# Designing a minibinder against a Rap1a immunity protein

How should a binder meet a surface where acidic and basic side chains lie among aromatic rings? Covering nonpolar atoms tends to help association, but charged groups that lose their surrounding water need new partners. This is the problem posed by a largely helical site on a Rap1a immunity protein domain-containing protein from Alphaproteobacteria.

Target sequence: MRAFRILAPAVFAGALVASPVFADSHGGPSVYLAADLLSPCQEADNDARWGEAAETECEQYMIGFVDALKLTGAKESMGICAPELNTADEVRWAFMRWVHASYSKRKAMPANEAVLATLKENFACK

Starting binder sequence: DNDDPDSKRYYRAFQIADPIQKILKRPMRKIRKLYKYLRKKAGGKIARLLDRIFAFLQRIYRRQLKIVRRIAMALA

Predicted complex (target, then binder):
């Protein structure tokens, strides 16, 4: 009877491992939409506890996108100067603003196209 | 078009937060320019101290932005 407390933590841990399906829902096969990216970017501001995980998800997308542009030389050729790279949160906020400026139309765009448009409009060199 | 009620709330939040973020960003840009200038001339222990001070100021700045955005969402 004294081992009853130990069993409860093990059951809880097993339940967390048993839910991998939701981790793959946004990694869909063909098109990741601006609406799909917008969800974690917006949740970053709505909940102090889960907002940190959503903020990380959104900002890692933005960091990865900008790093890919740097790697290929496309960042320079497109005239994009993200002035404060350690503040990917500024790109997150600008992305949300950009999508919501024409929400019905822009939410249906591929996420990568929407982020690129955001960078071109808000972080142009000069 | 912003007919969606949730989209209108976010648009209003942007209107609240953006002027405040602009005010906070200006002194941080000046601090970054000063840091880069001093960092070019510094060596050894002084360079490491400058790096730590600037990293601390960047953390404070990011926390300020986060607070402003959460307040703006609560008011929107």
């Amino acid at each position: 009877m004294r081992a009853f407390r130990i069993l409860a933590p093990a059951v809880f841990a097993g339940a967390l491992v048993a839910s991998p399906v939701f981790a793959d829902s946004h990694g869909g096969p063909s098109v990741y939409l601006a609406a799909d990216l917008l969800s974690p970017c917006q949740e970053a501001d709505n909940d102090a506890r889960w907002g940190e995980a959503a903020e990380t998800e959104c900002e890692q997308y933005m960091i990865g996108f900008v790093d890919a542009l740097k790697l290929t030389g496309a960042k320079e050729s497109m005239g994009i100067c993200a002035p404060e790279l350690n503040t990917a949160d500024e790109v997150r906020w600008a992305f949300m603003r950009w999508v919501h400026a024409s929400y019905s139309k822009r939410k249906a765009m591929p996420a990568n196209e929407a982020v690129l448009a955001t960078l071109k409009e808000n972080f142009a060199c000069k | 078009d912003n007919d969606d009620p949730d989209s209108k709330r976010y648009y209003r939040a942007f209107q609240i937060a953006d002027p405040i973020q602009k005010i906070l960003k200006r002194p941080m840009r000046k601090i970054r320019k000063l840091y880069k200038y001093l960092r070019k001339k510094a060596g050894g222990k002084i360079a490491r101290l400058l790096d730590r001070i600037f990293a601390f100021l960047q953390r404070i700045y990011r926390r300020q932005l986060k607070i402003v955005r959460r307040i703006a969402m609560a008011l929107a």

The binder has 76 residues, with an N-terminal loop and two helices. Every structure and binding outcome here is predicted by computation, not measured. Each mutant is made from, and compared with, the best design so far, called the incumbent. Residues belong to the binder unless marked as the target's.

## Helix 1 and the N-terminal loop

Problem: What does Y10W, a larger ring on helix 1, do?

Solution: It gives a predicted gain and is carried forward. Tyrosine lies against target Q42, M96 and H100 and hydrogen-bonds to target N46. Tryptophan keeps that packing, moves the hydrogen bond to target Q42 and also reaches target D45 and W93. Its broader surface probably fills this patch better.

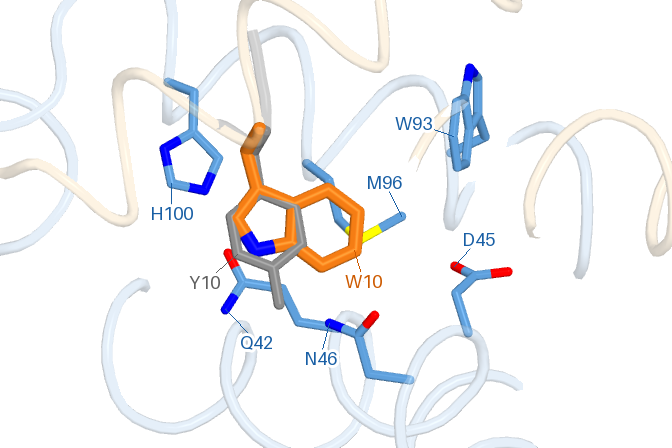
Y10W, with the old side chain gray, the new one orange, and target Q42, D45, N46, W93, M96 and H100 blue. The close-ups each come from a single predicted structure, whose polar contacts are dashed; the text goes by what most predictions agree on, which may be fewer bonds.

Problem: How does R29Q, which removes a charge from helix 1, fare?

Solution: The calculation favors it, and it joins the incumbent. Both side chains only graze target L85, so the contacts leave the gain unexplained.

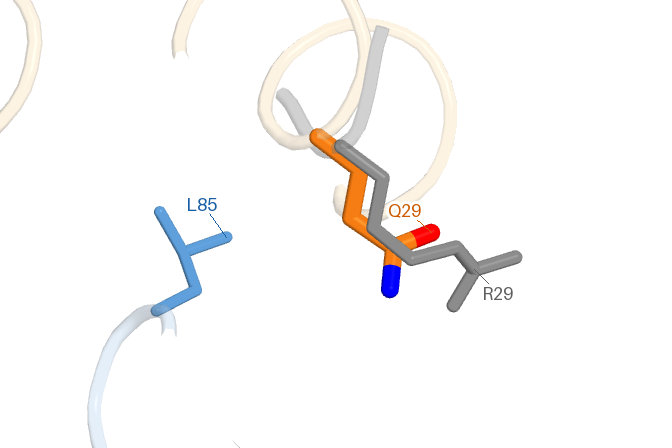
R29Q beside target L85.

Problem: What follows from D4T in the loop?

Solution: It is predicted to be tolerated, without benefit, so D4 stays. Either residue rests on target Y103. D3 gains backbone partners at target Y103 and S104, while S7 loses its packing on target Y103, perhaps an even trade.

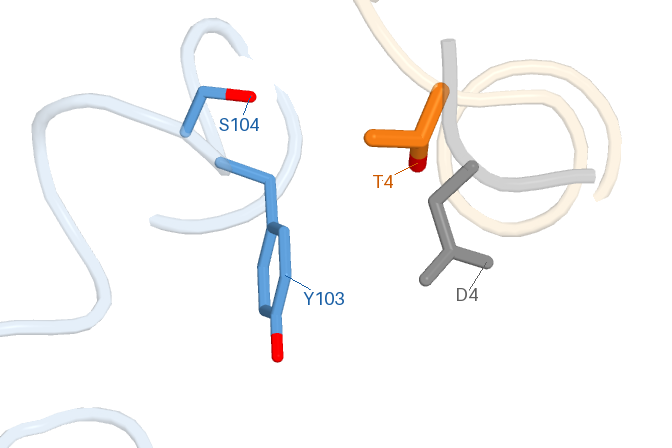
D4T with target Y103 and S104.

## Charged contacts along the helices

Problem: What happens with Y11W on helix 1 and R69F on helix 2?

Solution: The pair brings a large predicted loss and is dropped. W11 keeps contact with target A101 and adds target H100. F69 lies against target D45 and W93 but cannot form arginine's salt bridge to target D89. Losing that bridge is a plausible cause, though neither replacement is tested alone.

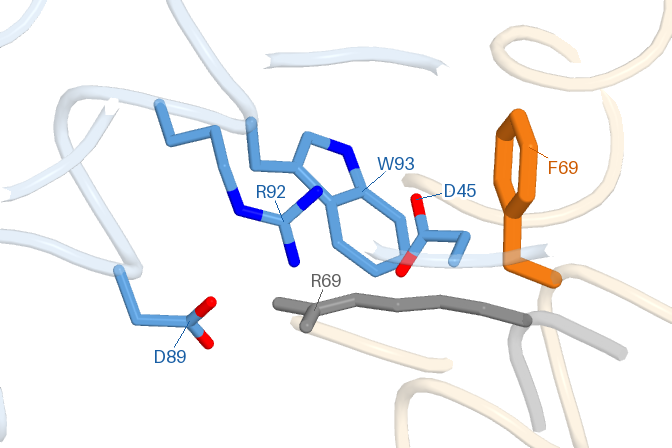
R69F among target D45, D89, R92 and W93.

Problem: How do D1H in the loop and D18L on helix 1 fare together?

Solution: This mutant is computed to be unfavorable. H1 exchanges a backbone hydrogen bond to target S104 for contact with target A101. L18 still touches target R97, but lacks aspartate's salt bridge to it and hydrogen bond to target W93. Polar losses at either position could be responsible.

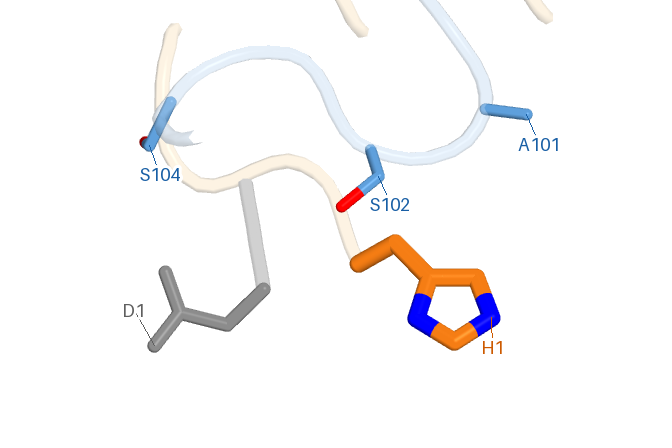
D1H near target A101, S102 and S104.

Problem: Does K36R on helix 1 change the prediction?

Solution: Hardly at all, and K36 remains. Arginine forms a salt bridge with target E84, which lysine only brushes. Competition from water may leave such a pair with little net value.

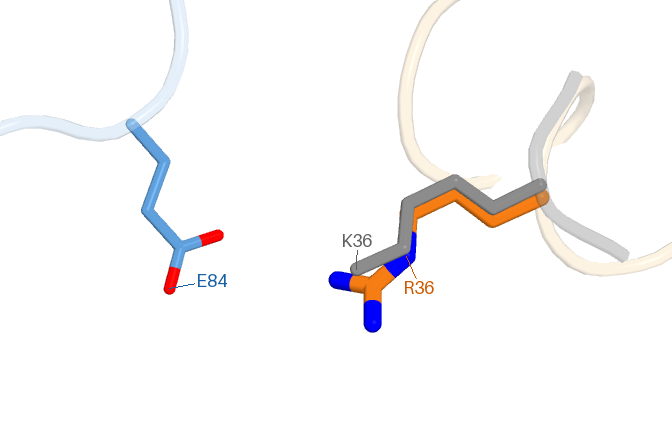
K36R beside target E84.

Problem: What about the opposite exchange, R62K, on helix 2?

Solution: The calculation is indifferent, so the incumbent stands. Both long, positive side chains lean on target N86, apparently to similar effect.

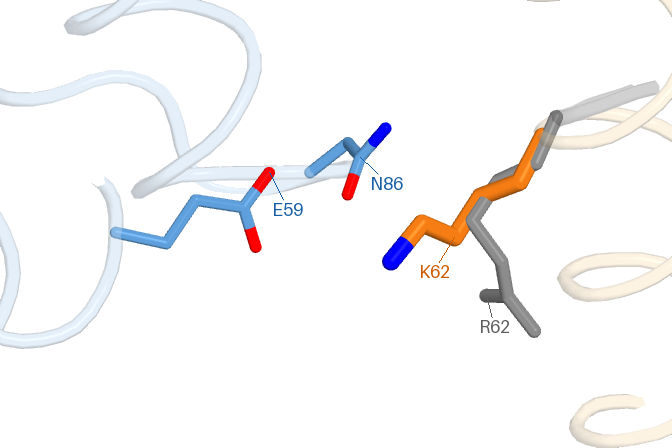
R62K with target E59 and N86.

## The aromatic patch and the middle of helix 2

Problem: What does W10R do on helix 1?

Solution: It is predicted to be tolerated, but is not adopted. Arginine retains target Q42 and H100 while giving up target D45 and M96. Its long chain and flat end may partly mimic the ring, and a new salt bridge from R70 to target D47 may compensate too.

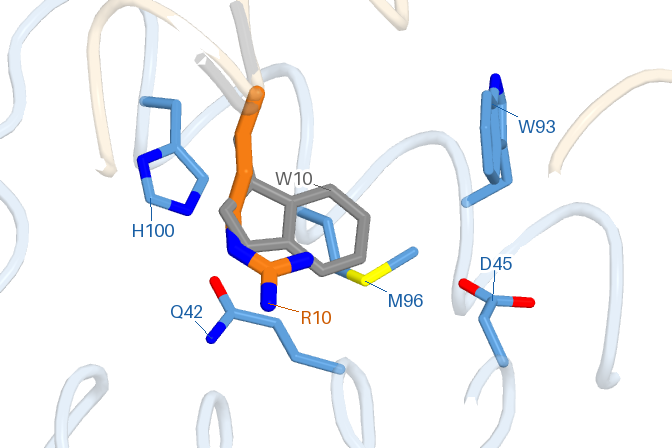
W10R with target Q42, D45, W93, M96 and H100.

Problem: How does helix 2 respond to L65Q with K66V?

Solution: The combination is predicted to be severely damaging. Q65 gains a hydrogen bond to target N86, but V66 loses lysine's salt bridge to target E55 and finds no lasting partner. A short, nonpolar side chain seems ill suited to this acidic region, although the two effects cannot be separated.

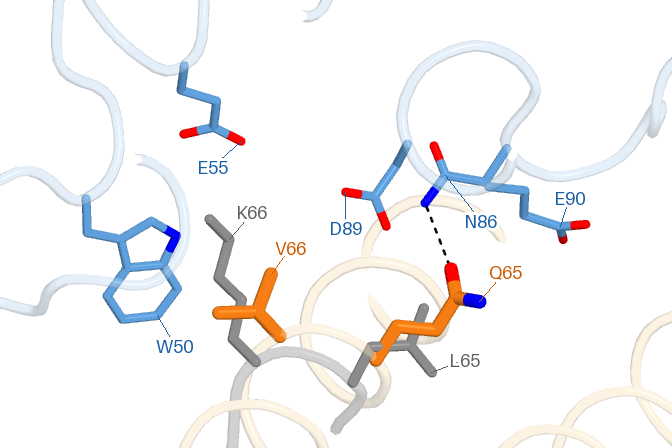
L65Q and K66V with target W50, E55, N86, D89 and E90.

Problem: What comes of Y61F and L65V, also on helix 2?

Solution: A predicted loss results. F61 meets target L85 as tyrosine does, and position 65 remains marginal to the interface. The contacts explain little, though valine's low helix propensity might contribute.

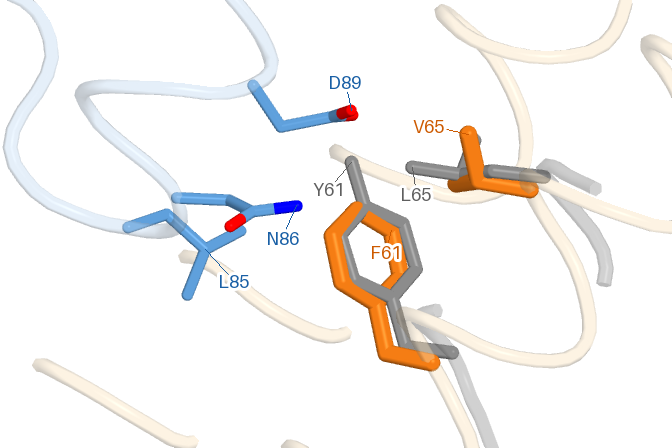
Y61F and L65V near target L85, N86 and D89.

Problem: What does F14W, a larger ring on helix 1, do?

Solution: The calculation strongly disfavors it. Both rings contact target W93, M96, R97 and H100, but A17 now loses target W93, and S7 shifts its packing from target Y103 to target H100. The extra bulk probably disturbs a close fit.

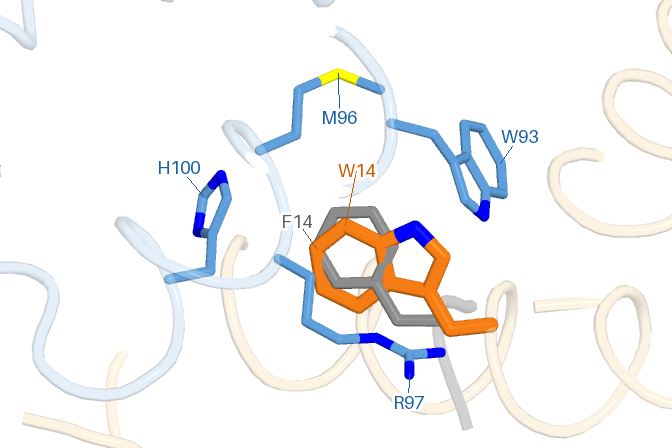
F14W against target W93, M96, R97 and H100.

Problem: How does W10R fare alongside L57F on helix 2?

Solution: The computed outcome is essentially unchanged, and neither is kept. R10 again lies on target Q42 and H100, and R70 again pairs with target D47. Position 57 makes no consistent contact with the target as either residue.

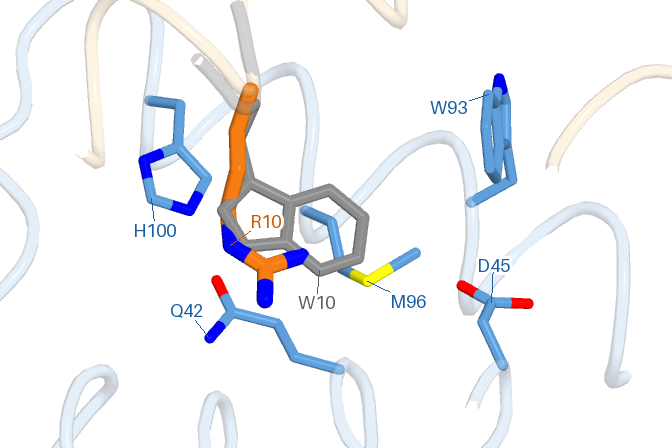
W10R amid target Q42, D45, W93, M96 and H100.

## Both ends of helix 1

Problem: What happens when R32F and K33N remove positive charges late in helix 1?

Solution: The pair is predicted to be advantageous, and both enter the incumbent. F32 keeps arginine's packing against target E84 and L85 without its salt bridge, while position 33 stays clear of the target. Elsewhere, K66 gains a hydrogen bond to the backbone of target A44 and a salt bridge to target D45. A ring may suit the target's leucine, but the credit belongs to the pair.

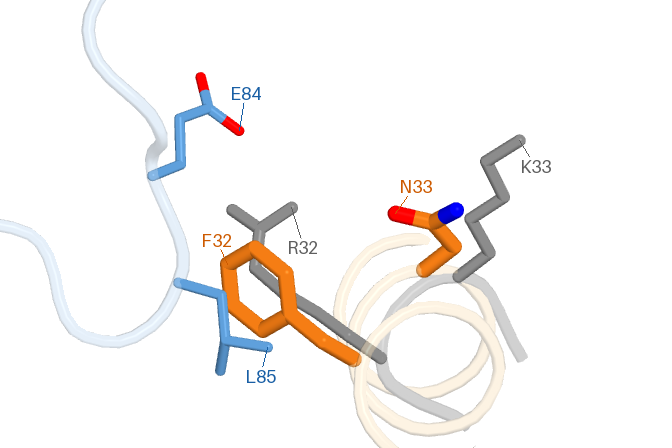
R32F and K33N with target E84 and L85.

Problem: What is the effect of shrinking position 10 with W10S?

Solution: It is computed to be unfavorable. Serine keeps target H100 but loses target Q42 and M96. K66 and R70 also lose their bonds to target D45, suggesting that bulk here helps seat helix 2.

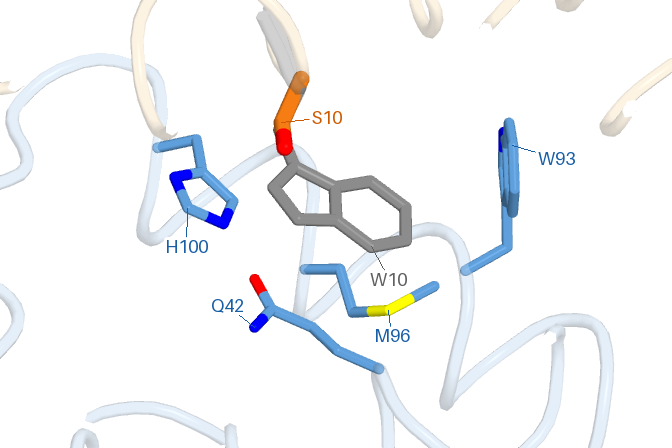
W10S with target Q42, W93, M96 and H100.

Problem: How do N2I in the loop and M28H on helix 1 fare?

Solution: Neither gain nor loss is predicted, so the incumbent holds. I2 settles against target A101, whereas H28 largely gives up methionine's contact with target L85. These changes may cancel.

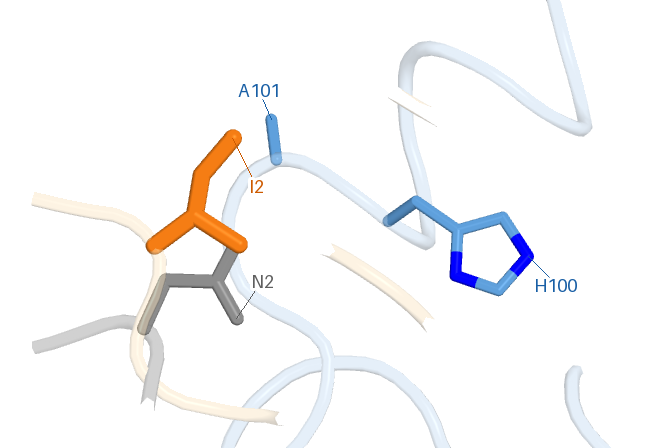
N2I near target H100 and A101, with the old binder laid onto the new pose.

Problem: What do the acidic replacements N2D and Q29E do?

Solution: They are predicted to be tolerated but are not carried forward. D2 hydrogen-bonds to target Y103 and S104 as D1 loses its backbone bond to the latter, so the loop may simply swap anchors. E29, like glutamine, only skims target L85.

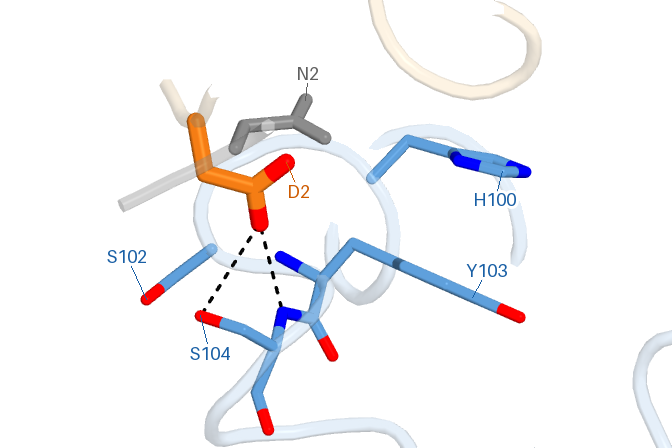
N2D with target H100, S102, Y103 and S104.

Problem: What does restoring tyrosine, W10Y, do in this incumbent?

Solution: The calculation disfavors it. Tyrosine retains target Q42 and H100 but loses target M96, while K66 and R70 lose their bonds around target A44 and D45. Since arginine is tolerated without target M96, that contact alone seems an insufficient explanation; reach and effects on helix 2 may also matter.

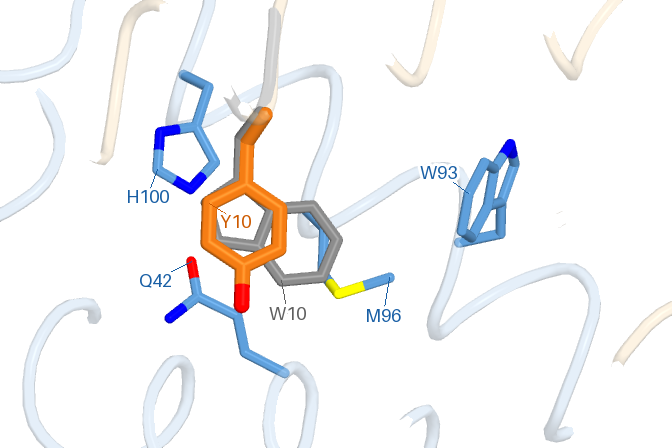
W10Y with target Q42, W93, M96 and H100.

## Helix 2 and the N-terminal region

Problem: What follows from D1H combined with Y61D on helix 2?

Solution: The mutant shows a predicted loss. H1 forfeits hydrogen bonding to target S104, and D61 scarcely reaches target N86, where tyrosine packs. M28 also leaves target L85. Both mutants containing D1H are disfavored, but neither isolates it.

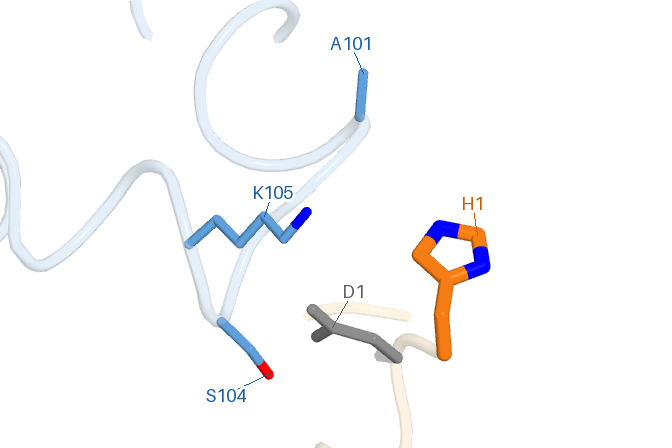
D1H near target A101, S104 and K105.

Problem: How does W10Y fare with R70E, a charge reversal on helix 2?

Solution: Together they are predicted to be damaging. Y10 hydrogen-bonds to target N46 but loses target M96. E70 abandons arginine's contacts with target D45 and D47, plausibly through repulsion. Because W10Y is unfavorable alone, the share due to R70E is uncertain.

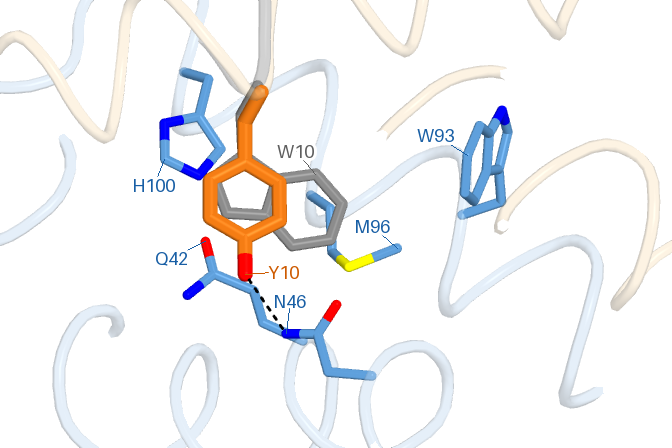
W10Y with target Q42, N46, W93, M96 and H100.

## The whole interface

The best design carries Y10W, R29Q, R32F and K33N. It represents a large predicted gain over the start, and its interface is modelled with confidence.

Final sequence: DNDDPDSKRWYRAFQIADPIQKILKRPMQKIFNLYKYLRKKAGGKIARLLDRIFAFLQRIYRRQLKIVRRIAMALA

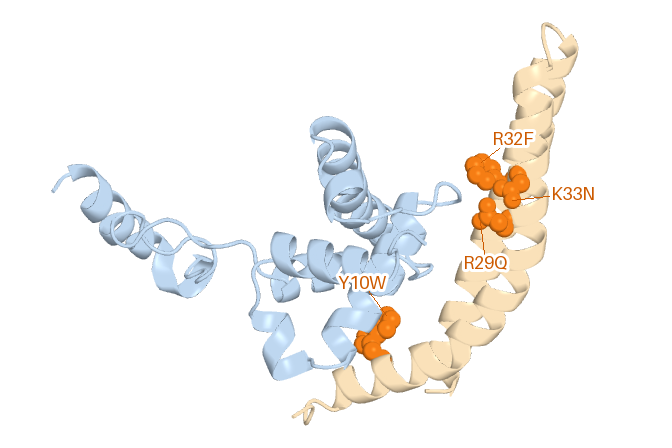
The final complex, with the target pale blue, the binder pale orange and side chains that differ from the start as orange spheres.

On helix 1, the predictions favor carefully sized side chains against the target helix bearing W93, M96 and H100. Position 10 does best with tryptophan, with arginine comparable where tried, while position 14 prefers phenylalanine to tryptophan. D18 and K25 supply complementary charges to target R97 and E90. Farther along, M28 and F32 cover target L85, with F32 favored in company with N33, and glutamine is preferred to arginine at 29.

On helix 2, the predictions favor keeping Y61 near target N86 and long, basic side chains at 62, 66, 69 and 70, facing target D45, D47, E55, E59 and D89. Much of that evidence comes from paired replacements. The calculations argue against serine or tyrosine at 10, extra bulk at 14, and combinations that shrink L65 or remove the charge pairing of D18, K66 or R69.